# An antibody Fv against an HPr domain

The starting design is an antibody Fv that lies across two helices and a neighboring loop and strand of its target, an HPr domain-containing protein from Eubacteriales. All structures and binding effects described here are computed, and none has been measured.

Target: MHKLKICFRQPEDITEFVDIVNQFEYDVDLKSGKNIVDAKSLLGVIAISKADGVELVIHSDECQELLDRLQSYARDRKIA

Starting design: VH: QVQLQESGPGLVKPSETLSLTCTVSGSSIDTNFWHWVRQPPGKGLEGLGVIFSGIPLLYNSALMSRVTISKDNSKSQVSLKMSSLTAADTAVYYCARSQENDGMDVWGQGTTVTVSS VL: DIQMTQSPSSLSASLGDRVTISCSASQGSGFFFNWYQQKPDGTVKLLIYYPSNLASGVPSRFSGSGSGTDYTLTISSLQPEDIATYYCQQVNISSITFGGGTKLEIK

Backbone model:
């Protein structure tokens, strides 16, 4: 299980993120406080993106490819 | 097993505020997406908005200044409020549920609202 | 604003016919596309989600396909209970938009 703090800087980020996550078969969740949504759900990601402090949770031990593709959404990304 | 029942006033005057409720049985309010959709007479379906766990997600851009969707866990209800009604708001109003696939897989029977003086 | 153009607006077909209903979006945003059936009594059911997955309890004669801006719903062999109006729907970042509907009748 891997965790990554993320943020979406523009609306297009959300649809791109959901498209990427849907390319992987293992479970991926987004969390903010008590709220948990399936990261493969567009409405779910829209819902959680409105909250502060969004954390990605990948339910796989072997997820490096997904982690690499999602780095542009990391909370402290330095380049737009 | 999941059932949705809309209720509301039926007849409302122009410029007033519509208040509708959707009573949910067989499902938790906080784990699903709750939609309001309307259908004017002889016309197609029109989405009004969706809420998740008390958080408003999407509102119809043409209506967003007039529409509020909310929930009440203690009553197992999802509510729609729409202000500044006109005759164009006459329609059948449905509530619906979606889960992680974003398709509205459970619908209420609908409630007719007529806006007339 | 995404506009959804659904065609035909009405369709008359015989029992057993293969029926195809088309839906086009003014701009495509991928696979977030669903189909619904509304019976004459107003009852609405989800048929297809994303845009080719069959919803639970939906007969296998229904299928969906498409990509980009163009999507289709197919009924492989029309049955009497398929008399309904069919709506496509797109979910995108800003809105949930329905097509104008296709009224299907049996001649």
């Amino acid at each position: 299980m891997h965790k990554l703090k993320i943020c979406f800087r523009q609306p297009e980020d959300i649809t791109e993120f959901v498209d990427i996550v849907n390319q992987f078969e293992y479970d991926v969740d987004l969390k903010s406080g008590k709220n948990i949504v399936d990261a493969k759900s567009l409405l779910g990601v829209i819902a959680i993106s409105k909250a502060d402090g969004v954390e990605l949770v990948i339910h796989s031990d072997e997820c490096q490819e997904l982690l690499d593709r999602l780095q542009s959404y990391a909370r402290d990304r330095k380049i737009a | 097993q999941v059932q949705l029942q809309e209720s509301g006033p039926g007849l409302v005057k122009p410029s007033e505020t519509l208040s509708l409720t959707c009573t949910v049985s067989g499902s938790s309010i906080d784990t699903n997406f709750w939609h309001w959709v309307r259908q004017p007479p002889g016309k197609g379906l029109e989405g009004l908005g969706v809420i998740f766990s008390g958080i408003p997600l999407l509102y119809n851009s043409a209506l967003m200044s007039r529409v509020t969707i909310s929930k009440d866990n203690s009553k197992s209800q999802v509510s729609l409020k729409m202000s500044s009604l006109t005759a164009a708001d006459t329609a059948v109003y449905y509530c619906a549920r979606s889960q992680e696939n974003d398709g509205m897989d459970v619908w209420g029977q609908g409630t007719t609202v007529t806006v007339s003086s | 604003d995404i506009q959804m153009t659904q065609s035909p607006s009405s369709l008359s077909a015989s029992l057993g016919d293969r029926v195809t209903i088309s839906c086009s979006a003014s701009q495509g945003s991928g696979f977030f596309f669903n189909w619904y059936q509304q019976k004459p009594d107003g009852t609405v059911k989800l048929l297809i989600y994303y845009p080719s997955n069959l919803a639970s309890g939906v007969p296998s004669r229904f299928s969906g396909s498409g990509s980009g801006t163009d999507y289709t719903l197919t009924i492989s062999s029309l049955q009497p209970e398929d008399i309904a109006t069919y709506y496509c729907q797109q979910v995108n970042i800003s809105s949930i938009t329905f097509g104008g509907g296709t009224k299907l009748e049996i001649k």

Numbering is sequential along each chain. At the center, heavy-chain Asp102 hydrogen-bonds to target Ser41 and the backbone of Leu42 and Leu43, where a helix begins. Heavy-chain Phe33, Phe52 and Leu57 follow that helix from target Leu43 to Lys50. Light-chain Phe31, Phe32 and Ile93 cover the other helix, between target Pro11 and Asn22.

Each round applies script-chosen substitutions to the baseline, the best design so far.

## Round 1: light-chain I96V

Light-chain Ile96, in CDR-L3, has no steady contact with the target. Shortening it to valine has a negative predicted effect, and isoleucine stays. The valine only grazes target Leu43, so the contacts do not explain the loss.

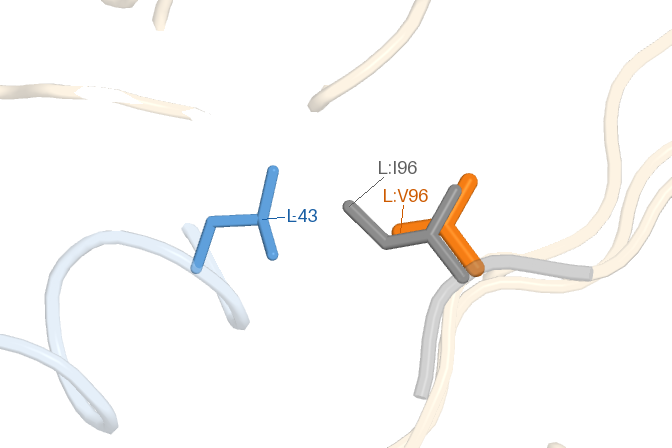
Light-chain I96V near target Leu43, with the old side chain gray, the new one orange and target residues blue. The close-ups each come from a single predicted structure, whose polar contacts are dashed; only those that persist from model to model count as bonds in the text.

## Round 2: heavy-chain D102E

Heavy-chain Asp102, in CDR-H3, makes the central hydrogen bonds and rests against target Leu43. With glutamate, the predicted effect is neutral and the baseline stands. The longer side chain keeps those bonds and also meets target Leu42. Helix starts expose backbone NH groups, and either carboxylate apparently reaches them.

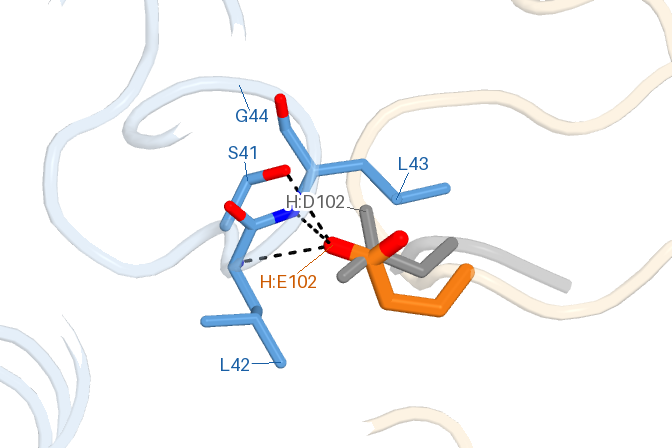
Heavy-chain D102E with target Ser41, Leu42, Leu43 and Gly44.

## Round 3: heavy-chain F33W and L57F

Heavy-chain Phe33, in CDR-H1, covers target Leu43 and Gly44, while heavy-chain Leu57, in CDR-H2, meets target Ala47 and Lys50. The predicted effect of enlarging both is strongly negative, and neither is kept. The Fv can no longer be placed reliably. Crowding against the helix is plausible, but either substitution could be responsible.

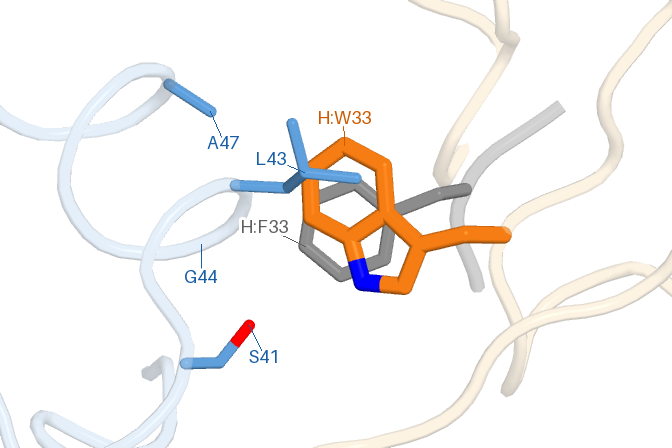
Heavy-chain F33W with target Ser41, Leu43, Gly44 and Ala47.

## Round 4: light-chain F32L

Light-chain Phe32, in CDR-L1, bridges target Val18 and Leu42. Leucine makes little predicted difference and is not adopted. It touches only target Leu42, and neighboring light-chain Phe31 leaves target Asp19 and Asn22, suggesting that these outer contacts contribute little.

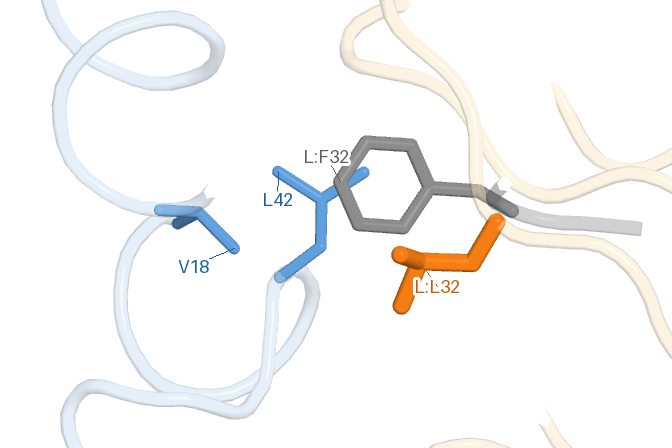
Light-chain F32L with target Val18 and Leu42.

## Round 5: heavy-chain N101R

Heavy-chain Asn101, in CDR-H3, has no lasting partner on the target. Arginine has a positive predicted effect and enters the baseline. It lies against target Lys40 despite their like charges. Elsewhere, heavy-chain Val50 meets target Leu43, and the backbone of heavy-chain Pro56 hydrogen-bonds to target Lys50. The longer reach and adjusted fit may outweigh the repulsion.

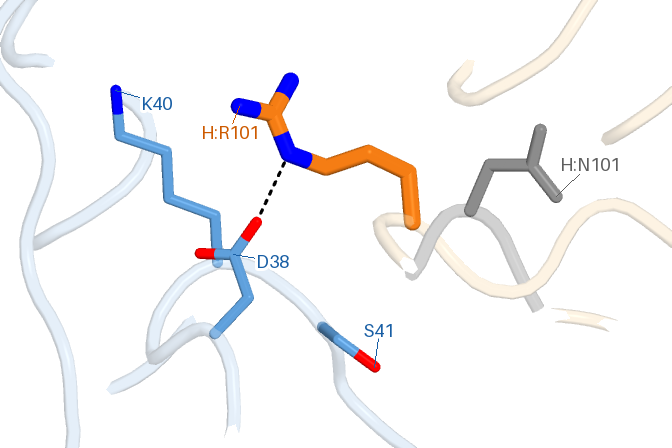
Heavy-chain N101R with target Asp38, Lys40 and Ser41.

## Round 6: heavy-chain I29L

Heavy-chain Ile29, in CDR-H1, sits away from the target. The predicted effect of leucine is neutral, so isoleucine remains. Leucine makes no contact either, and heavy-chain Val50 parts from target Leu43 at no evident cost.

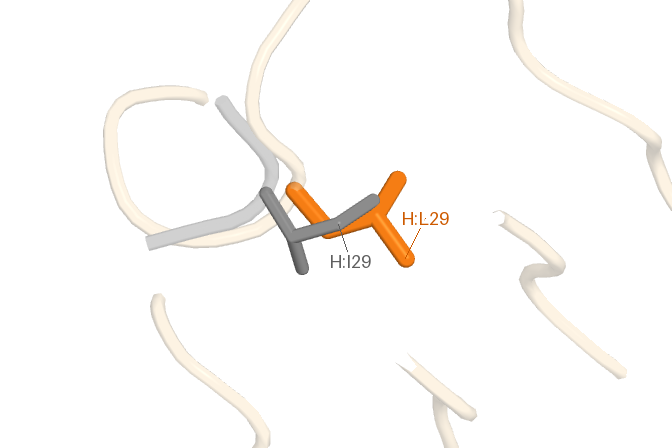
Heavy-chain I29L, with no target residue close enough to draw.

## Round 7: heavy-chain L57T and light-chain Y50T

Heavy-chain Leu57 rests on target Ala47, and light-chain Tyr50, in CDR-L2, hydrogen-bonds to the backbone of target Leu42. Two threonines give a strongly negative predicted effect and are discarded.

Neither holds a contact. Heavy-chain Ile55 gains several, but heavy-chain Phe52, Pro56 and Arg101 lose contacts with target Ala47, Lys50 and Lys40, respectively. The shorter side chains seem to shift the whole interface, though their separate shares are unknown.

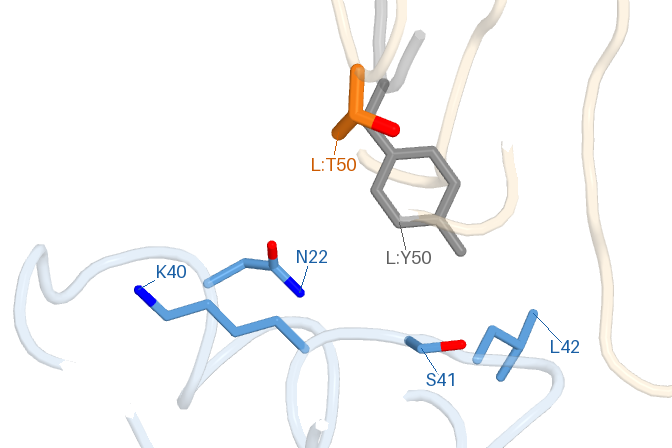
Light-chain Y50T with target Asn22, Lys40, Ser41 and Leu42.

## Round 8: heavy-chain S53N

Heavy-chain Ser53, in CDR-H2, now only brushes target Asn35. Asparagine is neutral in predicted effect, leaving the baseline unchanged. It touches the same residue just as lightly, as might be expected at a tolerant edge.

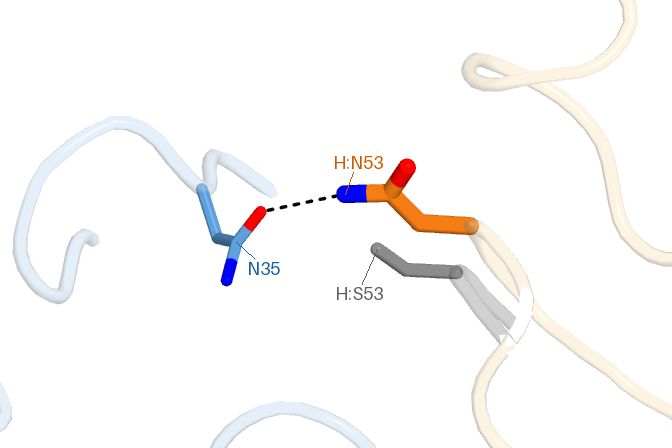
Heavy-chain S53N beside target Asn35.

## Round 9: heavy-chain S53N, Q99G and E100R

Heavy-chain Ser53 and Gln99 skim target Asn35 and Ser41, respectively, while heavy-chain Glu100 presses against the like-charged target Asp38. Together the substitutions have a positive predicted effect, and all three are carried forward.

Heavy-chain Asn53 remains marginal, and Gly99 and Arg100 in CDR-H3 hold no steady contact, but heavy-chain Arg101 gains a hydrogen bond to target Asn22. Relief of acid–acid repulsion is a likely reason, and glycine may let the loop resettle. S53N alone is neutral, which points toward the CDR-H3 pair without separating them.

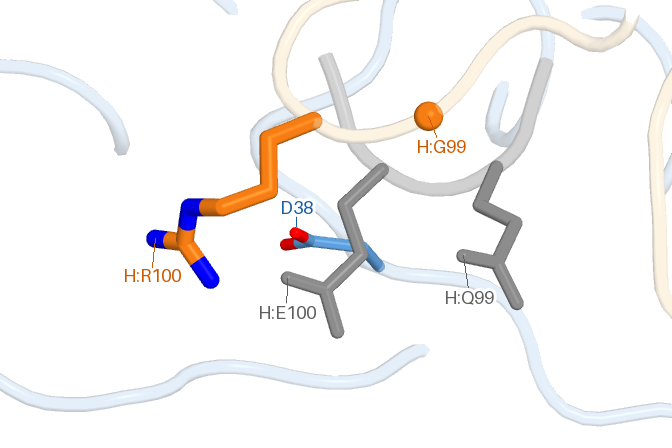
Heavy-chain E100R and Q99G with target Asp38.

## Round 10: heavy-chain F33Q, F52I and N53T

Heavy-chain Phe33 covers target Leu43 and Gly44, heavy-chain Phe52 covers target Val37 and Ala47, and heavy-chain Asn53 brushes target Asn35. The combined predicted effect is neutral, and the baseline holds.

The glutamine hydrogen-bonds to target Ser41, the isoleucine spans target Leu43, Gly44 and Ala47, and the threonine settles against target Asn35. Isoleucine may compensate by taking over the surface that heavy-chain Phe33 vacates.

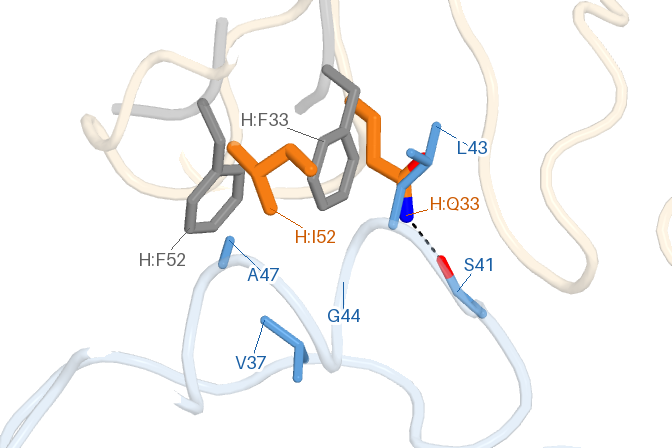
Heavy-chain F52I and F33Q with target Val37, Ser41, Leu43, Gly44 and Ala47.

## Round 11: heavy-chain R100S and D102F, light-chain F32V

Heavy-chain Arg100 has no steady partner, heavy-chain Asp102 caps the target helix at Ser41 to Leu43, and light-chain Phe32 meets target Val18 and Leu42. Here the predicted effect is strongly negative, and the set is dropped. No dependable binding arrangement emerges. Phenylalanine cannot supply the capping hydrogen bonds, making D102F the leading suspect, although it is not isolated.

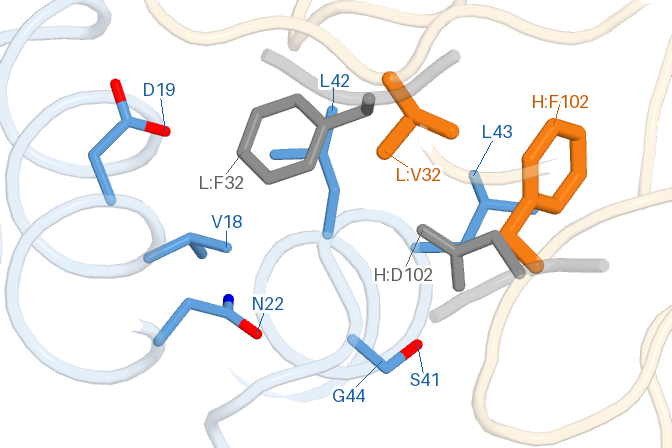
Heavy-chain D102F and light-chain F32V with target residues including Val18, Ser41, Leu42 and Leu43.

## Round 12: heavy-chain F52Y and light-chain F31T

Heavy-chain Phe52 lies on target Val37 and Ala47, and light-chain Phe31 on target Asp19. The pair has a neutral predicted effect and is not retained. Tyrosine preserves the ring contacts and adds a hydrogen bond to the backbone of target Ile36, while threonine scarcely reaches target Asp19. A gain and a loss may cancel, or both may be minor.

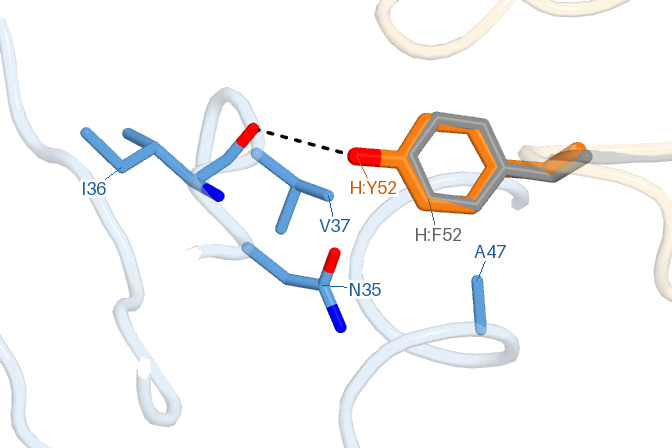
Heavy-chain F52Y with target Asn35, Ile36, Val37 and Ala47.

## Round 13: heavy-chain R101T

Heavy-chain Arg101 touches and hydrogen-bonds to target Asn22, close to target Lys40. The predicted effect of threonine is negative, so arginine stays. Threonine makes no stable contact, and a new salt bridge between heavy-chain Arg100 and target Asp38 does not make up the difference. Since asparagine also trails arginine here, reach probably matters.

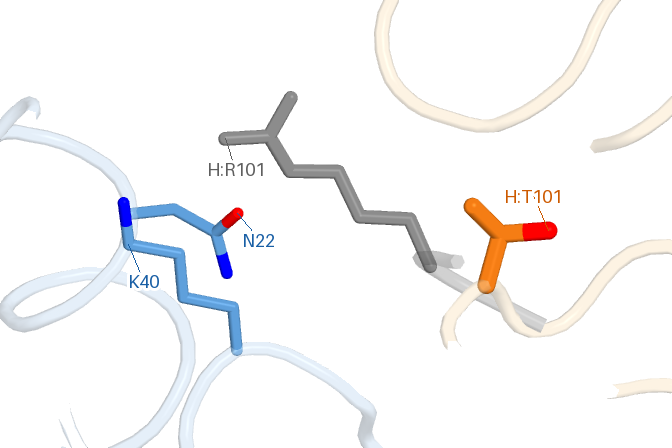
Heavy-chain R101T with target Asn22 and Lys40.

## Round 14: heavy-chain D102N, light-chain Y50E and I93N

Heavy-chain Asp102 holds the helix start, light-chain Tyr50 grazes target Asn22, and light-chain Ile93, in CDR-L3, sits against target Ile14 and Ile46. A large negative predicted effect follows, and the baseline is kept.

Heavy-chain Asn102 and light-chain Glu50 lack steady contacts, and light-chain Asn93 moves to target Pro11. Removing the capping charge and putting a polar group by a hydrophobic patch could both contribute, but the three substitutions cannot be separated.

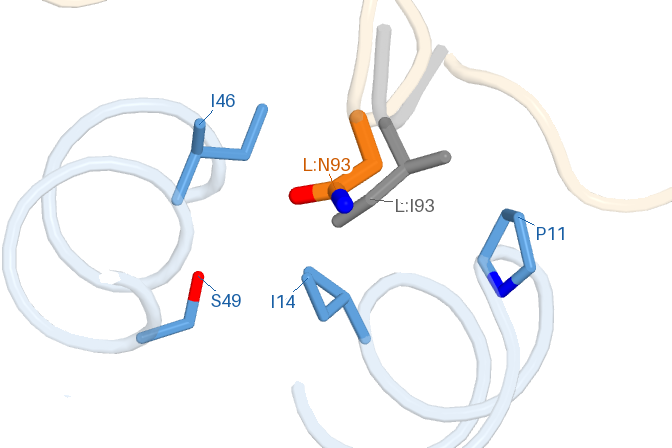
Light-chain I93N with target Pro11, Ile14, Ile46 and Ser49, the old binder overlaid on the new pose.

## Round 15: heavy-chain R100N and light-chain F31M

Heavy-chain Arg100 is without a firm contact, and light-chain Phe31 touches target Asp19. The predicted effect is neutral, and neither substitution is adopted. Asparagine meets target Asp38 and methionine meets target Asn22. This suggests that avoiding an acid at heavy-chain position 100 matters more than supplying a positive charge.

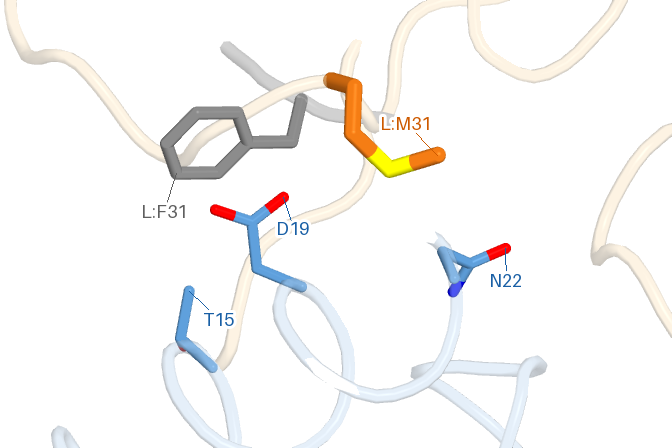
Light-chain F31M with target Thr15, Asp19 and Asn22.

## Round 16: heavy-chain G103W and light-chain V91I

Heavy-chain Gly103, in CDR-H3, has no steady target contact, and light-chain Val91, in CDR-L3, just reaches target Leu42. Enlarging both has a positive predicted effect, and both join the baseline.

Tryptophan gains no contact, and isoleucine only skims target Leu42 and Leu43. Farther away, heavy-chain Ile55 and Leu57 close onto target Lys50, and heavy-chain Leu58 onto target Ile46, while heavy-chain Val50 and light-chain Ile96 leave target Leu43. The benefit may come indirectly from repacking within the Fv, and neither substitution can take sole credit.

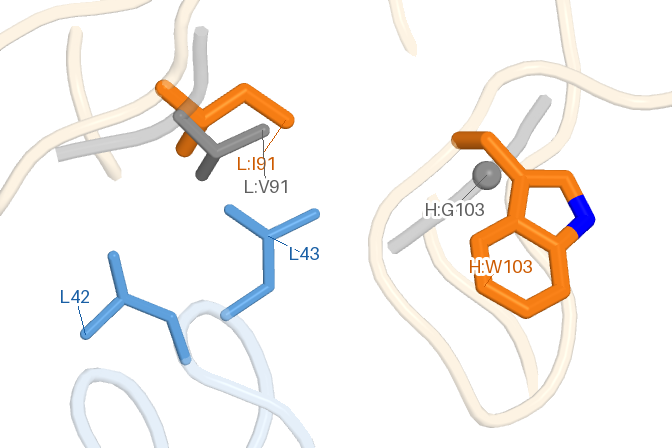
Light-chain V91I and heavy-chain G103W with target Leu42 and Leu43.

## Round 17: heavy-chain S98F and light-chain I93P

Heavy-chain Ser98, in CDR-H3, lightly touches target Leu43, while light-chain Ile93 bridges target Ile14 and Ile46. The predicted effect is negative, and both substitutions are set aside.

Phenylalanine presses on target Leu43, but proline shifts to target Thr15 and Leu42, and CDR-H2 loses contacts with target Lys50 and Leu43. The disrupted packing probably outweighs what is gained.

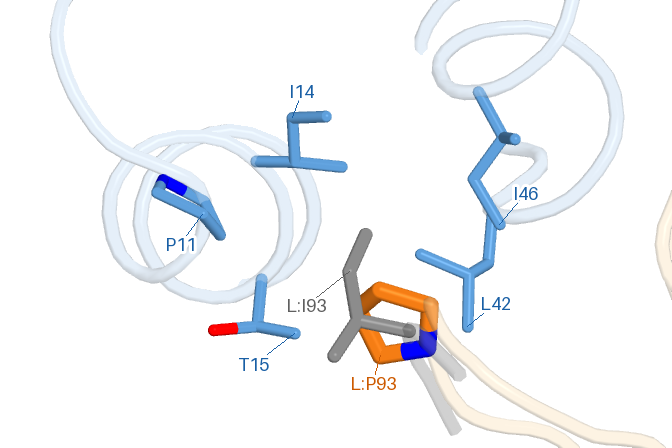
Light-chain I93P with target Pro11, Ile14, Thr15, Leu42 and Ile46.

## Round 18: heavy-chain F33L

Heavy-chain Phe33 lies over target Leu43 and Gly44. Leucine has a negative predicted effect, so phenylalanine remains. The new side chain reaches only target Leu43, and heavy-chain Leu58 and Arg100 also lose contacts. Leaving target Gly44 uncovered may be the cost: in round 10, where glutamine is tolerated here, heavy-chain Ile52 covers it instead.

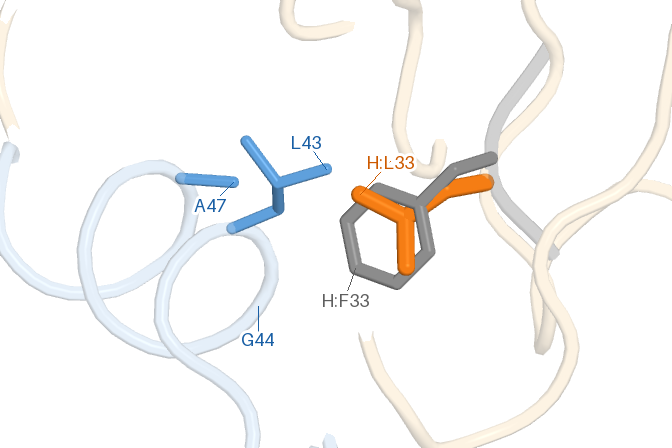
Heavy-chain F33L with target Leu43, Gly44 and Ala47.

## The final design

The best design is the baseline from round 16, carrying heavy-chain S53N, Q99G, E100R, N101R and G103W with light-chain V91I. Relative to the start, the predicted effect is strongly positive, and the interface is modelled with confidence. In this model, heavy-chain Arg100 forms salt bridges with target Asp29 and Asp38, heavy-chain Arg101 lies against target Asp38 and Lys40, and heavy-chain Asn53 hydrogen-bonds to target Asn35.

Final design: VH: QVQLQESGPGLVKPSETLSLTCTVSGSSIDTNFWHWVRQPPGKGLEGLGVIFNGIPLLYNSALMSRVTISKDNSKSQVSLKMSSLTAADTAVYYCARSGRRDWMDVWGQGTTVTVSS VL: DIQMTQSPSSLSASLGDRVTISCSASQGSGFFFNWYQQKPDGTVKLLIYYPSNLASGVPSRFSGSGSGTDYTLTISSLQPEDIATYYCQQINISSITFGGGTKLEIK

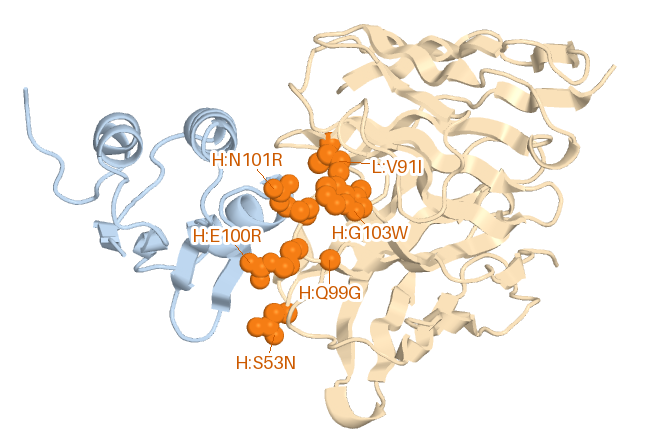
The whole final complex, with the target pale blue, the binder pale orange and side chains that differ from the start as orange spheres.

## What this target wants from a binder

The predictions favor a carboxylate, aspartate or glutamate, at heavy-chain position 102, facing target Ser41 and the helix start. Around it they favor hydrophobic cover: heavy-chain Phe33 over target Leu43 and Gly44, heavy-chain Phe52 and Leu57 around target Ala47, and light-chain Ile93 across target Ile14 and Ile46.

Near target Asp38 and Lys40, they favor a long arginine at heavy-chain position 101 and a non-acidic residue at 100. Heavy-chain Trp103 and light-chain Ile91 help as a pair, apparently indirectly. Heavy-chain position 53 and light-chain position 31 appear tolerant.

The predictions disfavor shortening heavy-chain Arg101 or light-chain Ile96, and replacing heavy-chain Phe33 without compensating cover. The largest predicted losses all come from combined substitutions, so the cautions apply to those sets: removing the central carboxylate along with other changes, enlarging heavy-chain positions 33 and 57 together, or trimming both heavy-chain Leu57 and light-chain Tyr50 to threonine.